Student: The target is a WG repeat-containing protein from Alcaligenaceae.

Target sequence: MHVKRRVIGAILLGAALGPAQALQYWPAQEQDDAPPSYDVHGHTLAVDEQGLVYVDRQDRPVLRPFIYDNGPDFFQDGLARHVENGKMGFHDEALKVVIPARYDFAFPFRDGRAKVGMDCVQYPAGEHSSVQCKSWESIDKAGRRVEGTQSQKLSD

Starting minibinder: MSKKIYLIKILLKLLEIIKENSNKTYYYSDSDDDENYDPKPPDSKKRKKKMLKEIIRKMKKLLQ

Here is the predicted structure of the unmutated complex.
């Protein structure tokens, strides 16, 4: 008379662990059911309601690139810009965050250095946007401030 | 909602990105030099045209 409780499997929901209708691979495949082309790290580009996003093989968001020239930012010195919570940082080609998203604006790396700013305002100017920040610094690829930052006018 | 409506919404988001991002470059507001701090990528030209073509193609398929 040892009647044990039934095993209650929550398998019924088989909840779509990824978003069911959350994204579209980009560029769109000719066949809607064709698999996307993944890179060597198992990533591909997609678009969702928030815009362009890199996803893994399970359609999970990995990282949101900074958008430049109508697409994901380009790699310069092996790093590209990403955006998280309105801040900018840098990631590598494996989509690993190398420099956390902490800057209001970040220029791309050039010759192993990037200029980054805090408390920024952007002004549209035709084909350009001028970026004015309260403070700027130059960083290396590890995100460390480097000497040669021209901040002499902020002198007392 | 239907899958078709959701895909149209996503494609409209891409059009918004193009509108906001087209021809945009960045540089210091008070720089004395003419250097563009956001240099042109070597193979980025015509991304706008390619993206627009793909959006239109996909939209036409959805509306058939």
């Amino acid at each position: 008379m040892h009647v044990k409780r039934r095993v209650i499997g929550a398998i019924l929901l088989g909840a779509a662990l990824g978003p069911a209708q959350a994204l579209q691979y980009w560029p769109a495949q000719e066949q809607d059911d064709a698999p996307p082309s993944y890179d060597v790290h198992g990533h591909t580009l997609a678009v969702d309601e928030q815009g362009l996003v890199y996803v893994d093989r399970q359609d999970r968001p990995v990282l949101r690139p900074f958008i430049y020239d109508n697409g994901p930012d380009f790699f310069q010195d092996g790093l590209a810009r990403h955006v998280e919570n309105g801040k900018m940082g840098f990631h590598d080609e494996a989509l690993k965050v190398v420099i956390p998203a902490r800057y209001d604006f970040a220029f791309p790396f050039r010759d192993g250095r990037a200029k980054v700013g805090m408390d920024c305002v952007q002004y549209p100017a035709g084909e350009h946007s001028s970026v004015q920040c309260k403070s700027w610094e130059s960083i290396d690829k590890a995100g460390r401030r480097v000497e040669g930052t021209q901040s002499q006018k902020l002198s007392d | 909602m239907s899958k078709k409506i959701y895909l149209i919404k996503i494609l409209l988001k891409l059009l918004e990105i193009i509108k906001e991002n087209s021809n945009k470059t960045y540089y210091y507001s008070d720089s004395d030099d003419d250097e563009n701090y956001d240099p042109k990528p070597p193979d980025s030209k015509k991304r706008k045209k390619k993206m627009l073509k793909e959006i239109i193609r996909k939209m036409k398929k959805l509306l058939q």

Tutor: All structures and outcomes here come from computational prediction, and none has been tested experimentally.

Student: The first trial makes Y6->R/L7->Q/K40->P in the binder. What do the old residues touch, and what happens?

Tutor: In the first helix, Y6 lies against target Q21 and A22, and L7 against target Q24, while loop residue K40 has no stable partner. Predicted affinity is about the same, so the starting design remains the template, our running best. Q7 hydrogen-bonds to target Q24, but R6 gives up the tyrosine's contacts, so gains and losses may cancel.

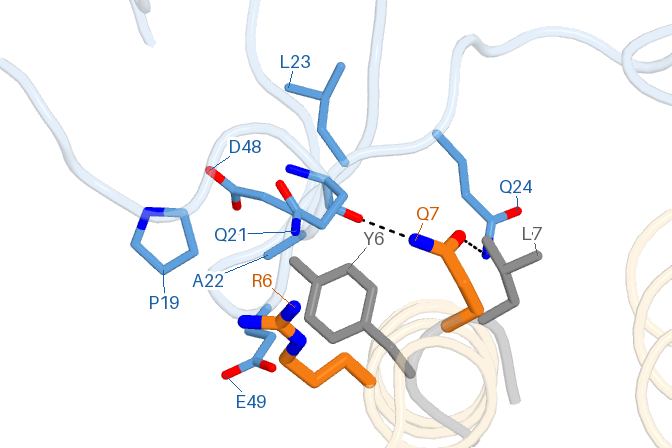
Binder Y6->R/L7->Q near target A22, Q24 and E49, with old side chains gray, new ones orange and target residues blue. In every panel, a dashed line is a polar contact in that particular model; the text follows the consensus of the predictions, so the two can differ.

Student: What about N23->S/Y28->R/K48->R?

Tutor: Y28, on the binder's strand, touches target W136 and hydrogen-bonds to target K115. N23 grazes target E127, and K48 meets target N70. The modelled interface is essentially unchanged, and the template stays. R28 reaches target F107 and W136, but its positive charge near K115 may offset any benefit.

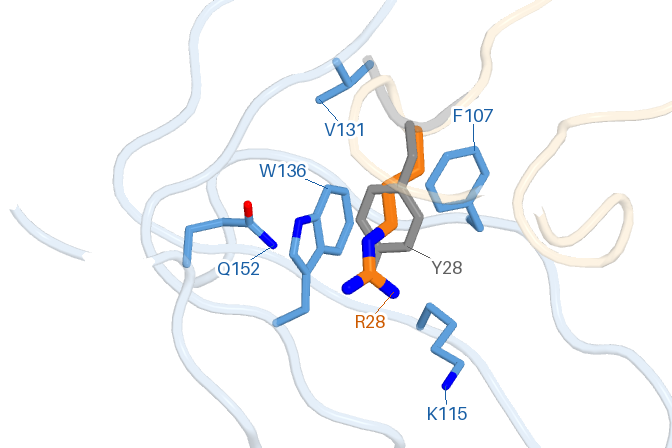
Binder Y28->R beside target F107, K115 and W136.

Student: And Y6->R/Y28->E/D38->V?

Tutor: Y6 and Y28 sit as before, while loop residue D38 contacts target Y68 and P108 and pairs with target R81. Predicted affinity rises, making this the template. E28 forms a salt bridge with target K115 and a hydrogen bond to target W136. Opposite charges plausibly help, although the replacements are not tested separately. V38 loses the salt bridge but keeps the other contacts, and R6 touches target A22.

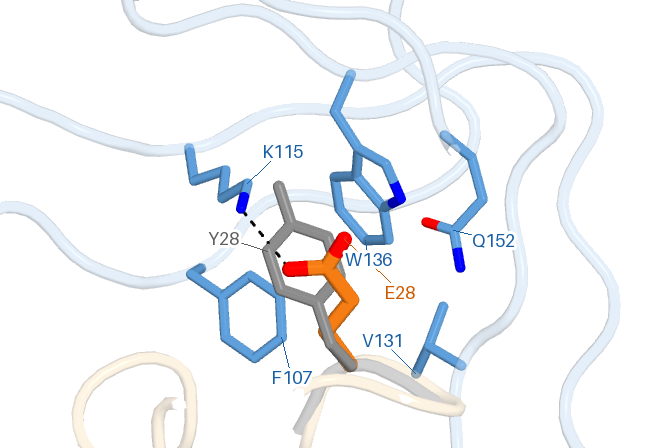
Binder Y28->E beside target F107, K115 and W136.

Student: How does L14->A/D32->E/K40->P fare?

Tutor: L14, in the first helix, rests against target W26 and V47. D32 has no lasting contact, and K40 skims target Y68 and D69. The modelled interaction gets weaker, so we keep the template. A14 retains both partners and P40 settles against Y68 and D69. Binder L7 and I10 lose target Q24, but which replacement is responsible is unclear.

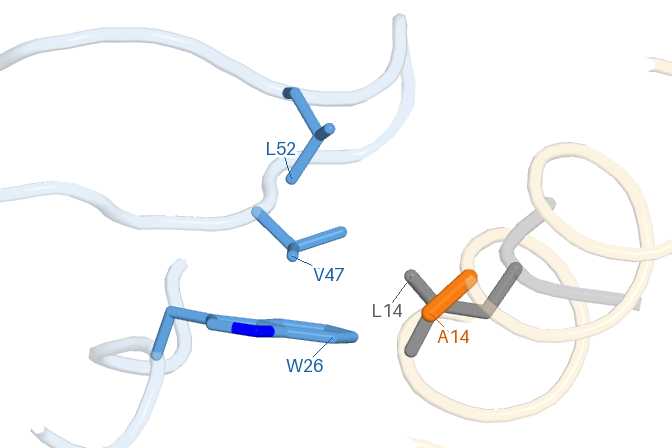
Binder L14->A near target W26, V47 and L52.

Student: What comes of I10->V/Y27->F/S44->T?

Tutor: I10 nestles among target A22, L23, Q24, V47, D48 and E49. Y27 pairs its backbone with target S129 and V131, and S44, in the second helix, brushes target D69. The predicted effect is negative, and the template stands. F27 preserves the strand pairing and T44 leans on D69. The shorter V10 no longer reaches target L23, so looser packing is one possible cause.

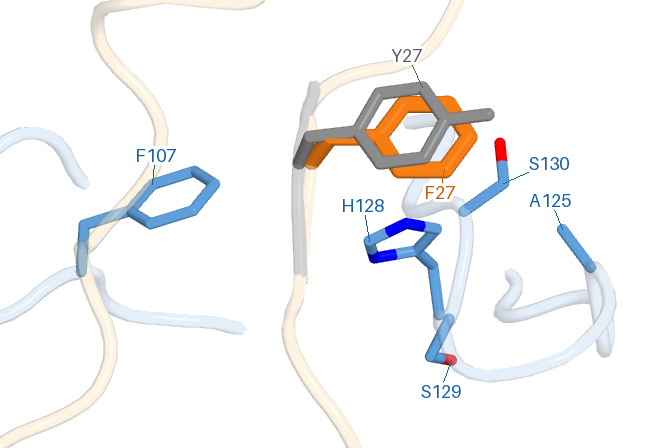
Binder Y27->F beside target H128, S129 and S130.

Student: Suppose the replacements are I10->V/P41->K/R47->F.

Tutor: Besides I10, these affect P41, which touches target D69 and F74, and R47, which hydrogen-bonds to the backbone of target Y68 and P72. Predicted affinity falls, so none is kept. V10 again misses target L23. K41 gains hydrogen bonds to the target's backbone, but phenylalanine cannot supply the arginine's, and either loss could matter.

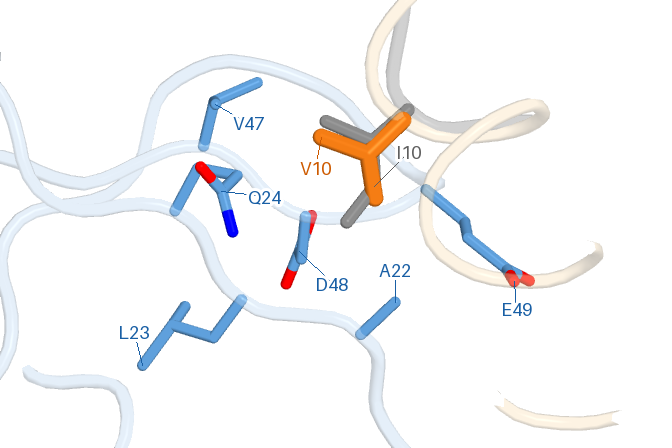
Binder I10->V among target A22, L23, Q24 and V47.

Student: What does L14->A/N23->G/I56->F do?

Tutor: L14 still meets target W26 and V47, loop residue N23 only grazes target E127, and I56 has no regular partner. The modelled interface improves, and this becomes the template. G23 makes a backbone hydrogen bond to target D69, perhaps because glycine allows a turn that is difficult for other residues. A14 keeps its partners, and F56 finds none. Since L14->A also appears in a weaker design, it earns no individual credit.

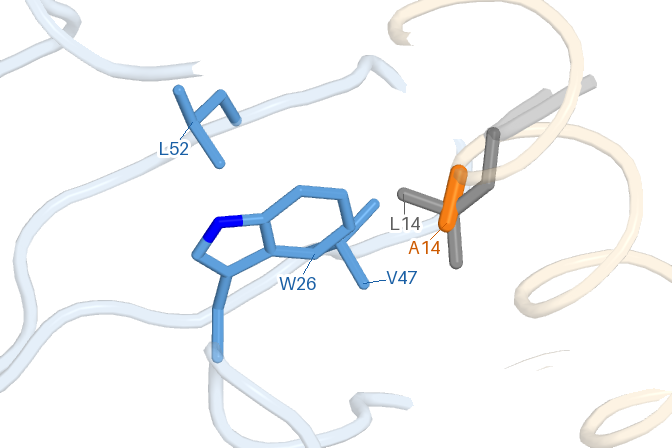
Binder L14->A with target W26, V47 and L52.

Student: And L7->I/I10->T/P39->A?

Tutor: L7 lightly touches target L23 and Q24, I10 fills its usual pocket, and P39 skims target Y68. Predicted affinity is lower, leaving the template in place. I7 contacts target Q24, and A39 makes a backbone hydrogen bond to Y68. T10 bonds to the backbone of target A22 but loses L23 and E49, suggesting that a hydrogen bond is a poor exchange for nonpolar bulk here.

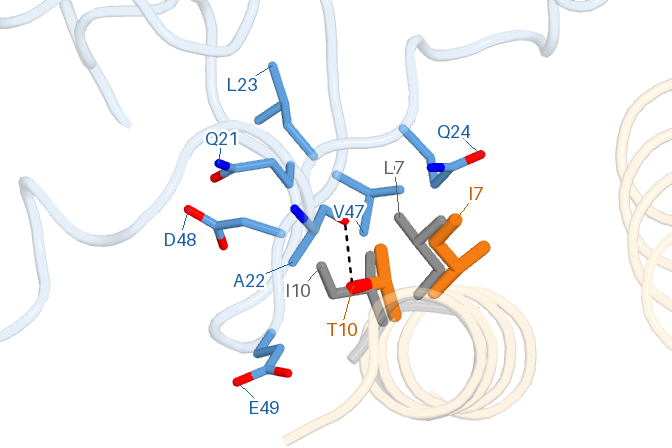
Binder L7->I/I10->T near target A22, L23, Q24 and V47.

Student: How about K3->R/I18->M/P39->M?

Tutor: K3 has no persistent contact, I18 in the first helix lies against target W26, and P39 is at the edge of target Y68. The modelled interface deteriorates, and we discard these. R3 and M39 change little in their contacts, but M18 trades W26 for target N70. Leaving that aromatic surface may be the cost.

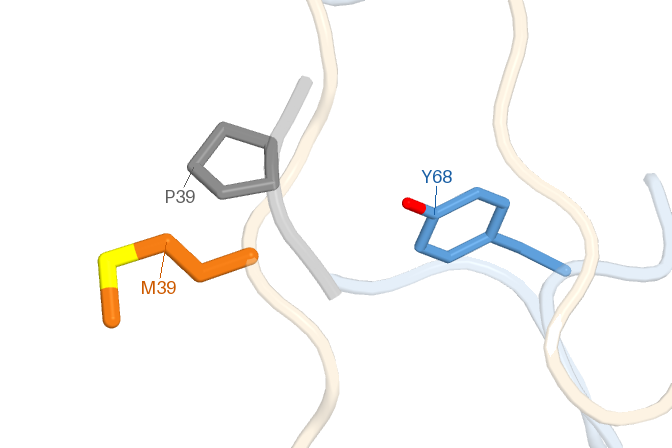
Binder P39->M beside target Y68.

Student: What happens with A14->K/I18->L/N36->D?

Tutor: A14 and I18 both touch target W26, A14 also meets target V47, and N36 brushes target F107 and K115. Predicted affinity falls, so the template holds. K14 hydrogen-bonds to the backbone of target Y25 and W26, L18 keeps W26, and D36 loses touch. Binder S22 and G23 lose their bonds to target D69, so the larger lysine may be displacing the helix and the loop after it.

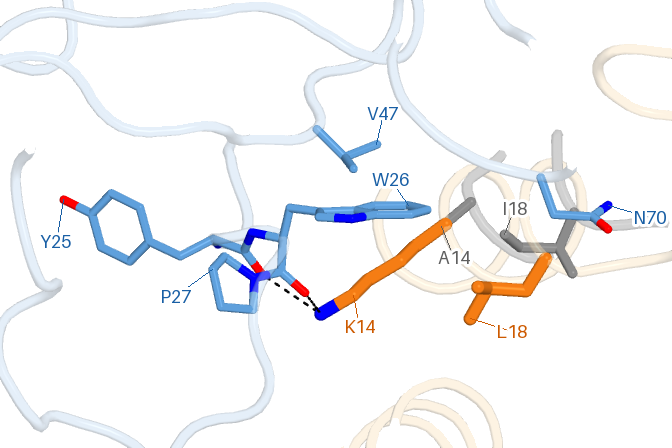
Binder A14->K/I18->L near target Y25, W26 and V47.

Student: What is the effect of S22->G/G23->N/E28->Y?

Tutor: S22 and G23 hold target D69 through their backbones, and E28 bonds to target K115 and W136. The modelled interaction gets much weaker, and the template is retained. Both bonds to D69 disappear, though G22 finds target N70. Y28 touches target F107 and W136 without the salt bridge or hydrogen bond. Two earlier replacements are reversed here, which supports their value without separating them.

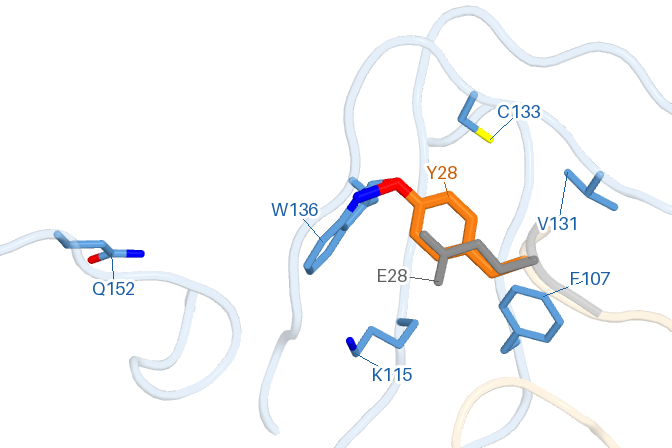
Binder E28->Y beside target F107, K115 and W136.

Student: And L11->F/N21->V/S44->T?

Tutor: In the first helix, L11 meets target Q24 and N21 meets target I67, while S44 hydrogen-bonds to target D69 and N70. Predicted affinity is far lower, so these are dropped. F11 and V21 keep their partners, but T44 loses N70, and binder S22 loses D69. Branched side chains may crowd this loop, though the contacts hardly explain so large a decline.

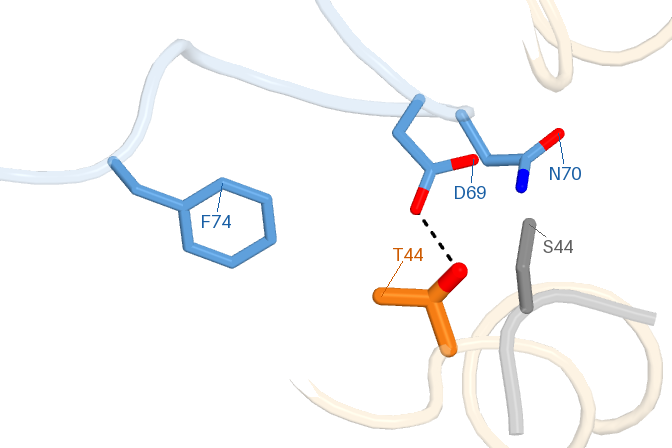
Binder S44->T near target D69, N70 and F74.

Student: Where does I17->E/D33->G/P41->E lead?

Tutor: I17 sits against target G51, L52 and I67, P41 touches target Y68, D69 and F74, and D33 has no fixed partner. The predicted effect is strongly negative, and the template is unchanged. E17 bonds to the backbone of L52 but puts charge on a nonpolar patch. E41 keeps only Y68, perhaps repelled by D69, and G33 just reaches target Y123.

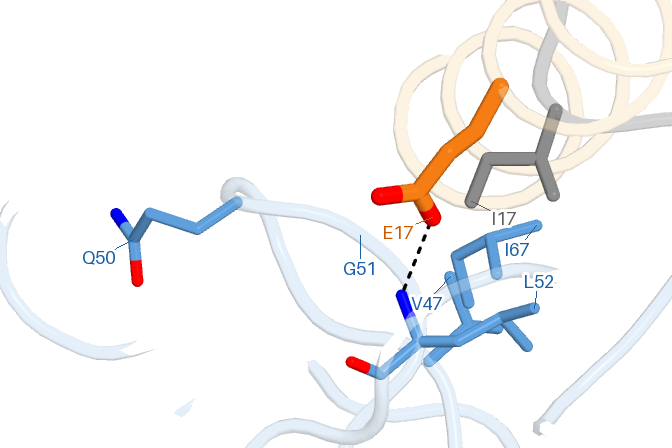
Binder I17->E near target G51, L52 and I67.

Student: What about I10->A/I17->R/K24->F?

Tutor: I10 and I17 occupy the patches around target V47 and L52, while loop residue K24 only skirts target residues including E127. Predicted affinity falls sharply, and the template stays. The binder cannot be placed reliably, so the new contacts are unknown. Shrinking one nonpolar anchor while charging another is a plausible cause.

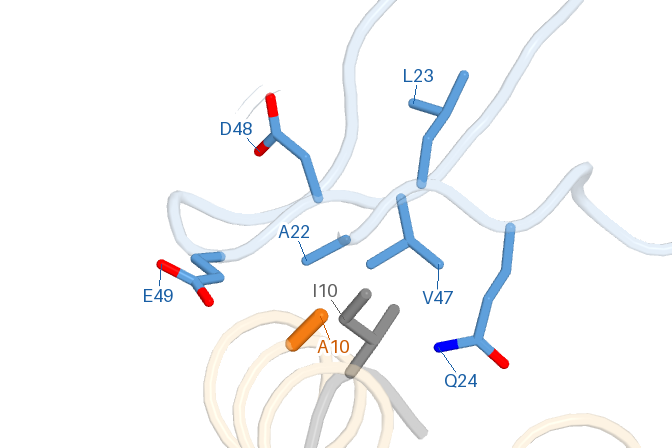
Binder I10->A with target L23, Q24 and V47.

Student: How does L7->Q/K19->M/K40->P turn out?

Tutor: L7 grazes target L23 and Q24, K19 has no stable contact, and K40 now forms a salt bridge with target E127. The modelled interaction gets stronger, giving a new template. Q7 hydrogen-bonds to target Q24, M19 makes no lasting contact, and P40 gives up the salt bridge, perhaps stiffening its loop in return. L7->Q and K40->P were also in the neutral first trial, so any benefit seems to depend on the surrounding sequence.

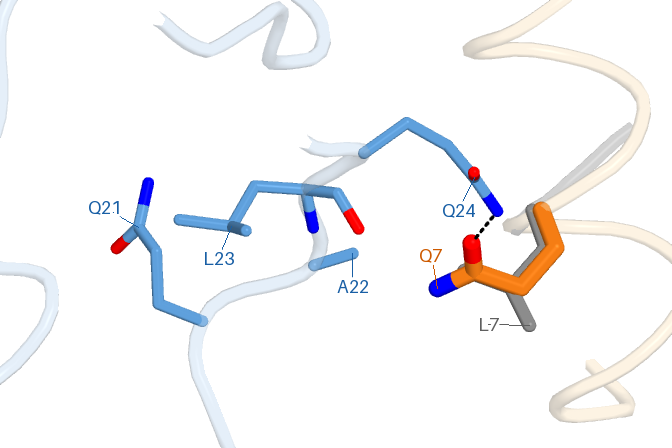
Binder L7->Q near target L23 and Q24.

Student: And Y26->A/E28->N/P41->N?

Tutor: Binder Y26 spans target F66, Y68, F105, S129 and V131. E28 pairs with target K115, and P41 touches target D69. The modelled interface deteriorates greatly, so nothing is carried forward. A26 reaches only F105, N28 loses the bonds to target K115 and W136, and N41 gains a backbone bond to D69. Emptying an aromatic pocket and removing a charge pair probably both hurt.

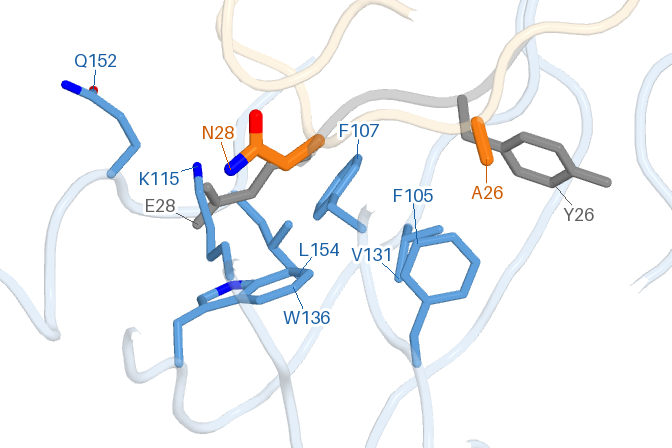
Binder Y26->A/E28->N near target F105, F107, K115 and W136.

Student: What follows from I18->Y/R57->K/K61->F?

Tutor: I18 rests against target W26. In the second helix, R57 brushes target Q29 and K61 brushes target D32. Predicted affinity is much lower, and the template remains. K57 loses its faint contact and F61 keeps its own. Y18 moves from W26 to target N70, and binder S22 loses target D69, suggesting that the ring fits poorly.

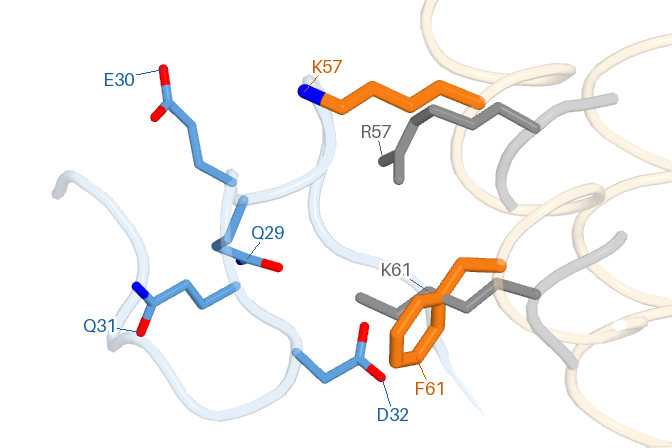
Binder R57->K/K61->F near target Q29, E30 and D32.

Student: What about I18->V/K24->W/S29->N?

Tutor: I18 touches target W26, and K24 has only glancing contacts. S29 pairs its backbone with target V131 and touches target Q132. The predicted effect is strongly negative, so we keep the template. V18 retains W26 and W24 meets target H128, but N29 loses both partners, and binder G23 lets go of target D69. The strand may be loosening at both ends.

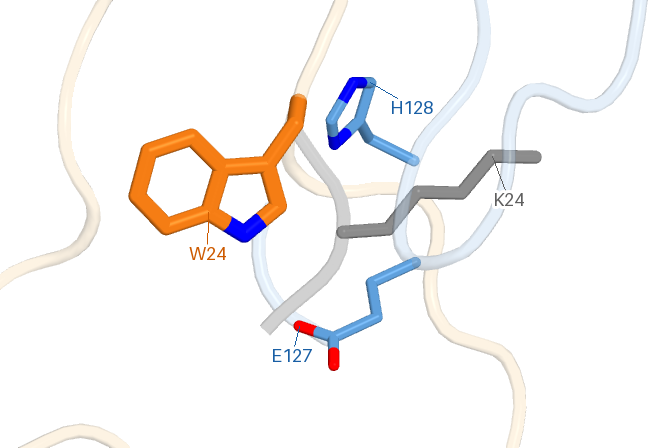
Binder K24->W near target E127 and H128, with the old binder laid onto the new pose.

Student: Which design is best overall?

Tutor: The template that combines Y6->R/Y28->E/D38->V, L14->A/N23->G/I56->F and L7->Q/K19->M/K40->P. Its predicted affinity is far higher than the starting design's, and its interface is modelled with confidence.

Final minibinder: MSKKIRQIKILLKALEIIMENSGKTYYESDSDDDENYVPPPPDSKKRKKKMLKEIFRKMKKLLQ

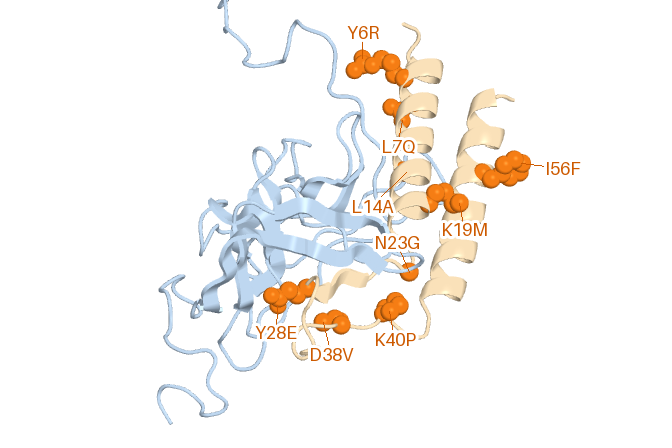
The final complex, with the target pale blue, the binder pale orange and side chains that differ from the start as orange spheres.

Student: So what does this target want from a binder?

Tutor: The replacements came in groups, so individual preferences are inferences. On the binder's first helix, the predictions favor isoleucine at 10 by target L23 and V47, at 17 by target L52 and I67, and at 18 by target W26. Alanine fits at 14, and glutamine at 7 offers a hydrogen bond to target Q24.

They also favor a binder strand paired with target S129 and V131, with a large aromatic at 26 facing target F66, Y68 and F105, glutamate at 28 for target K115 and W136, and serine at 29. Around target D69 and N70, they favor binder S22, G23, P41, S44 and R47.

The modelled interface argues against shrinking binder positions 10 or 26, charging 14 or 17, swapping out I18, removing the negative charge at 28, or disturbing the backbone bonds to target D69.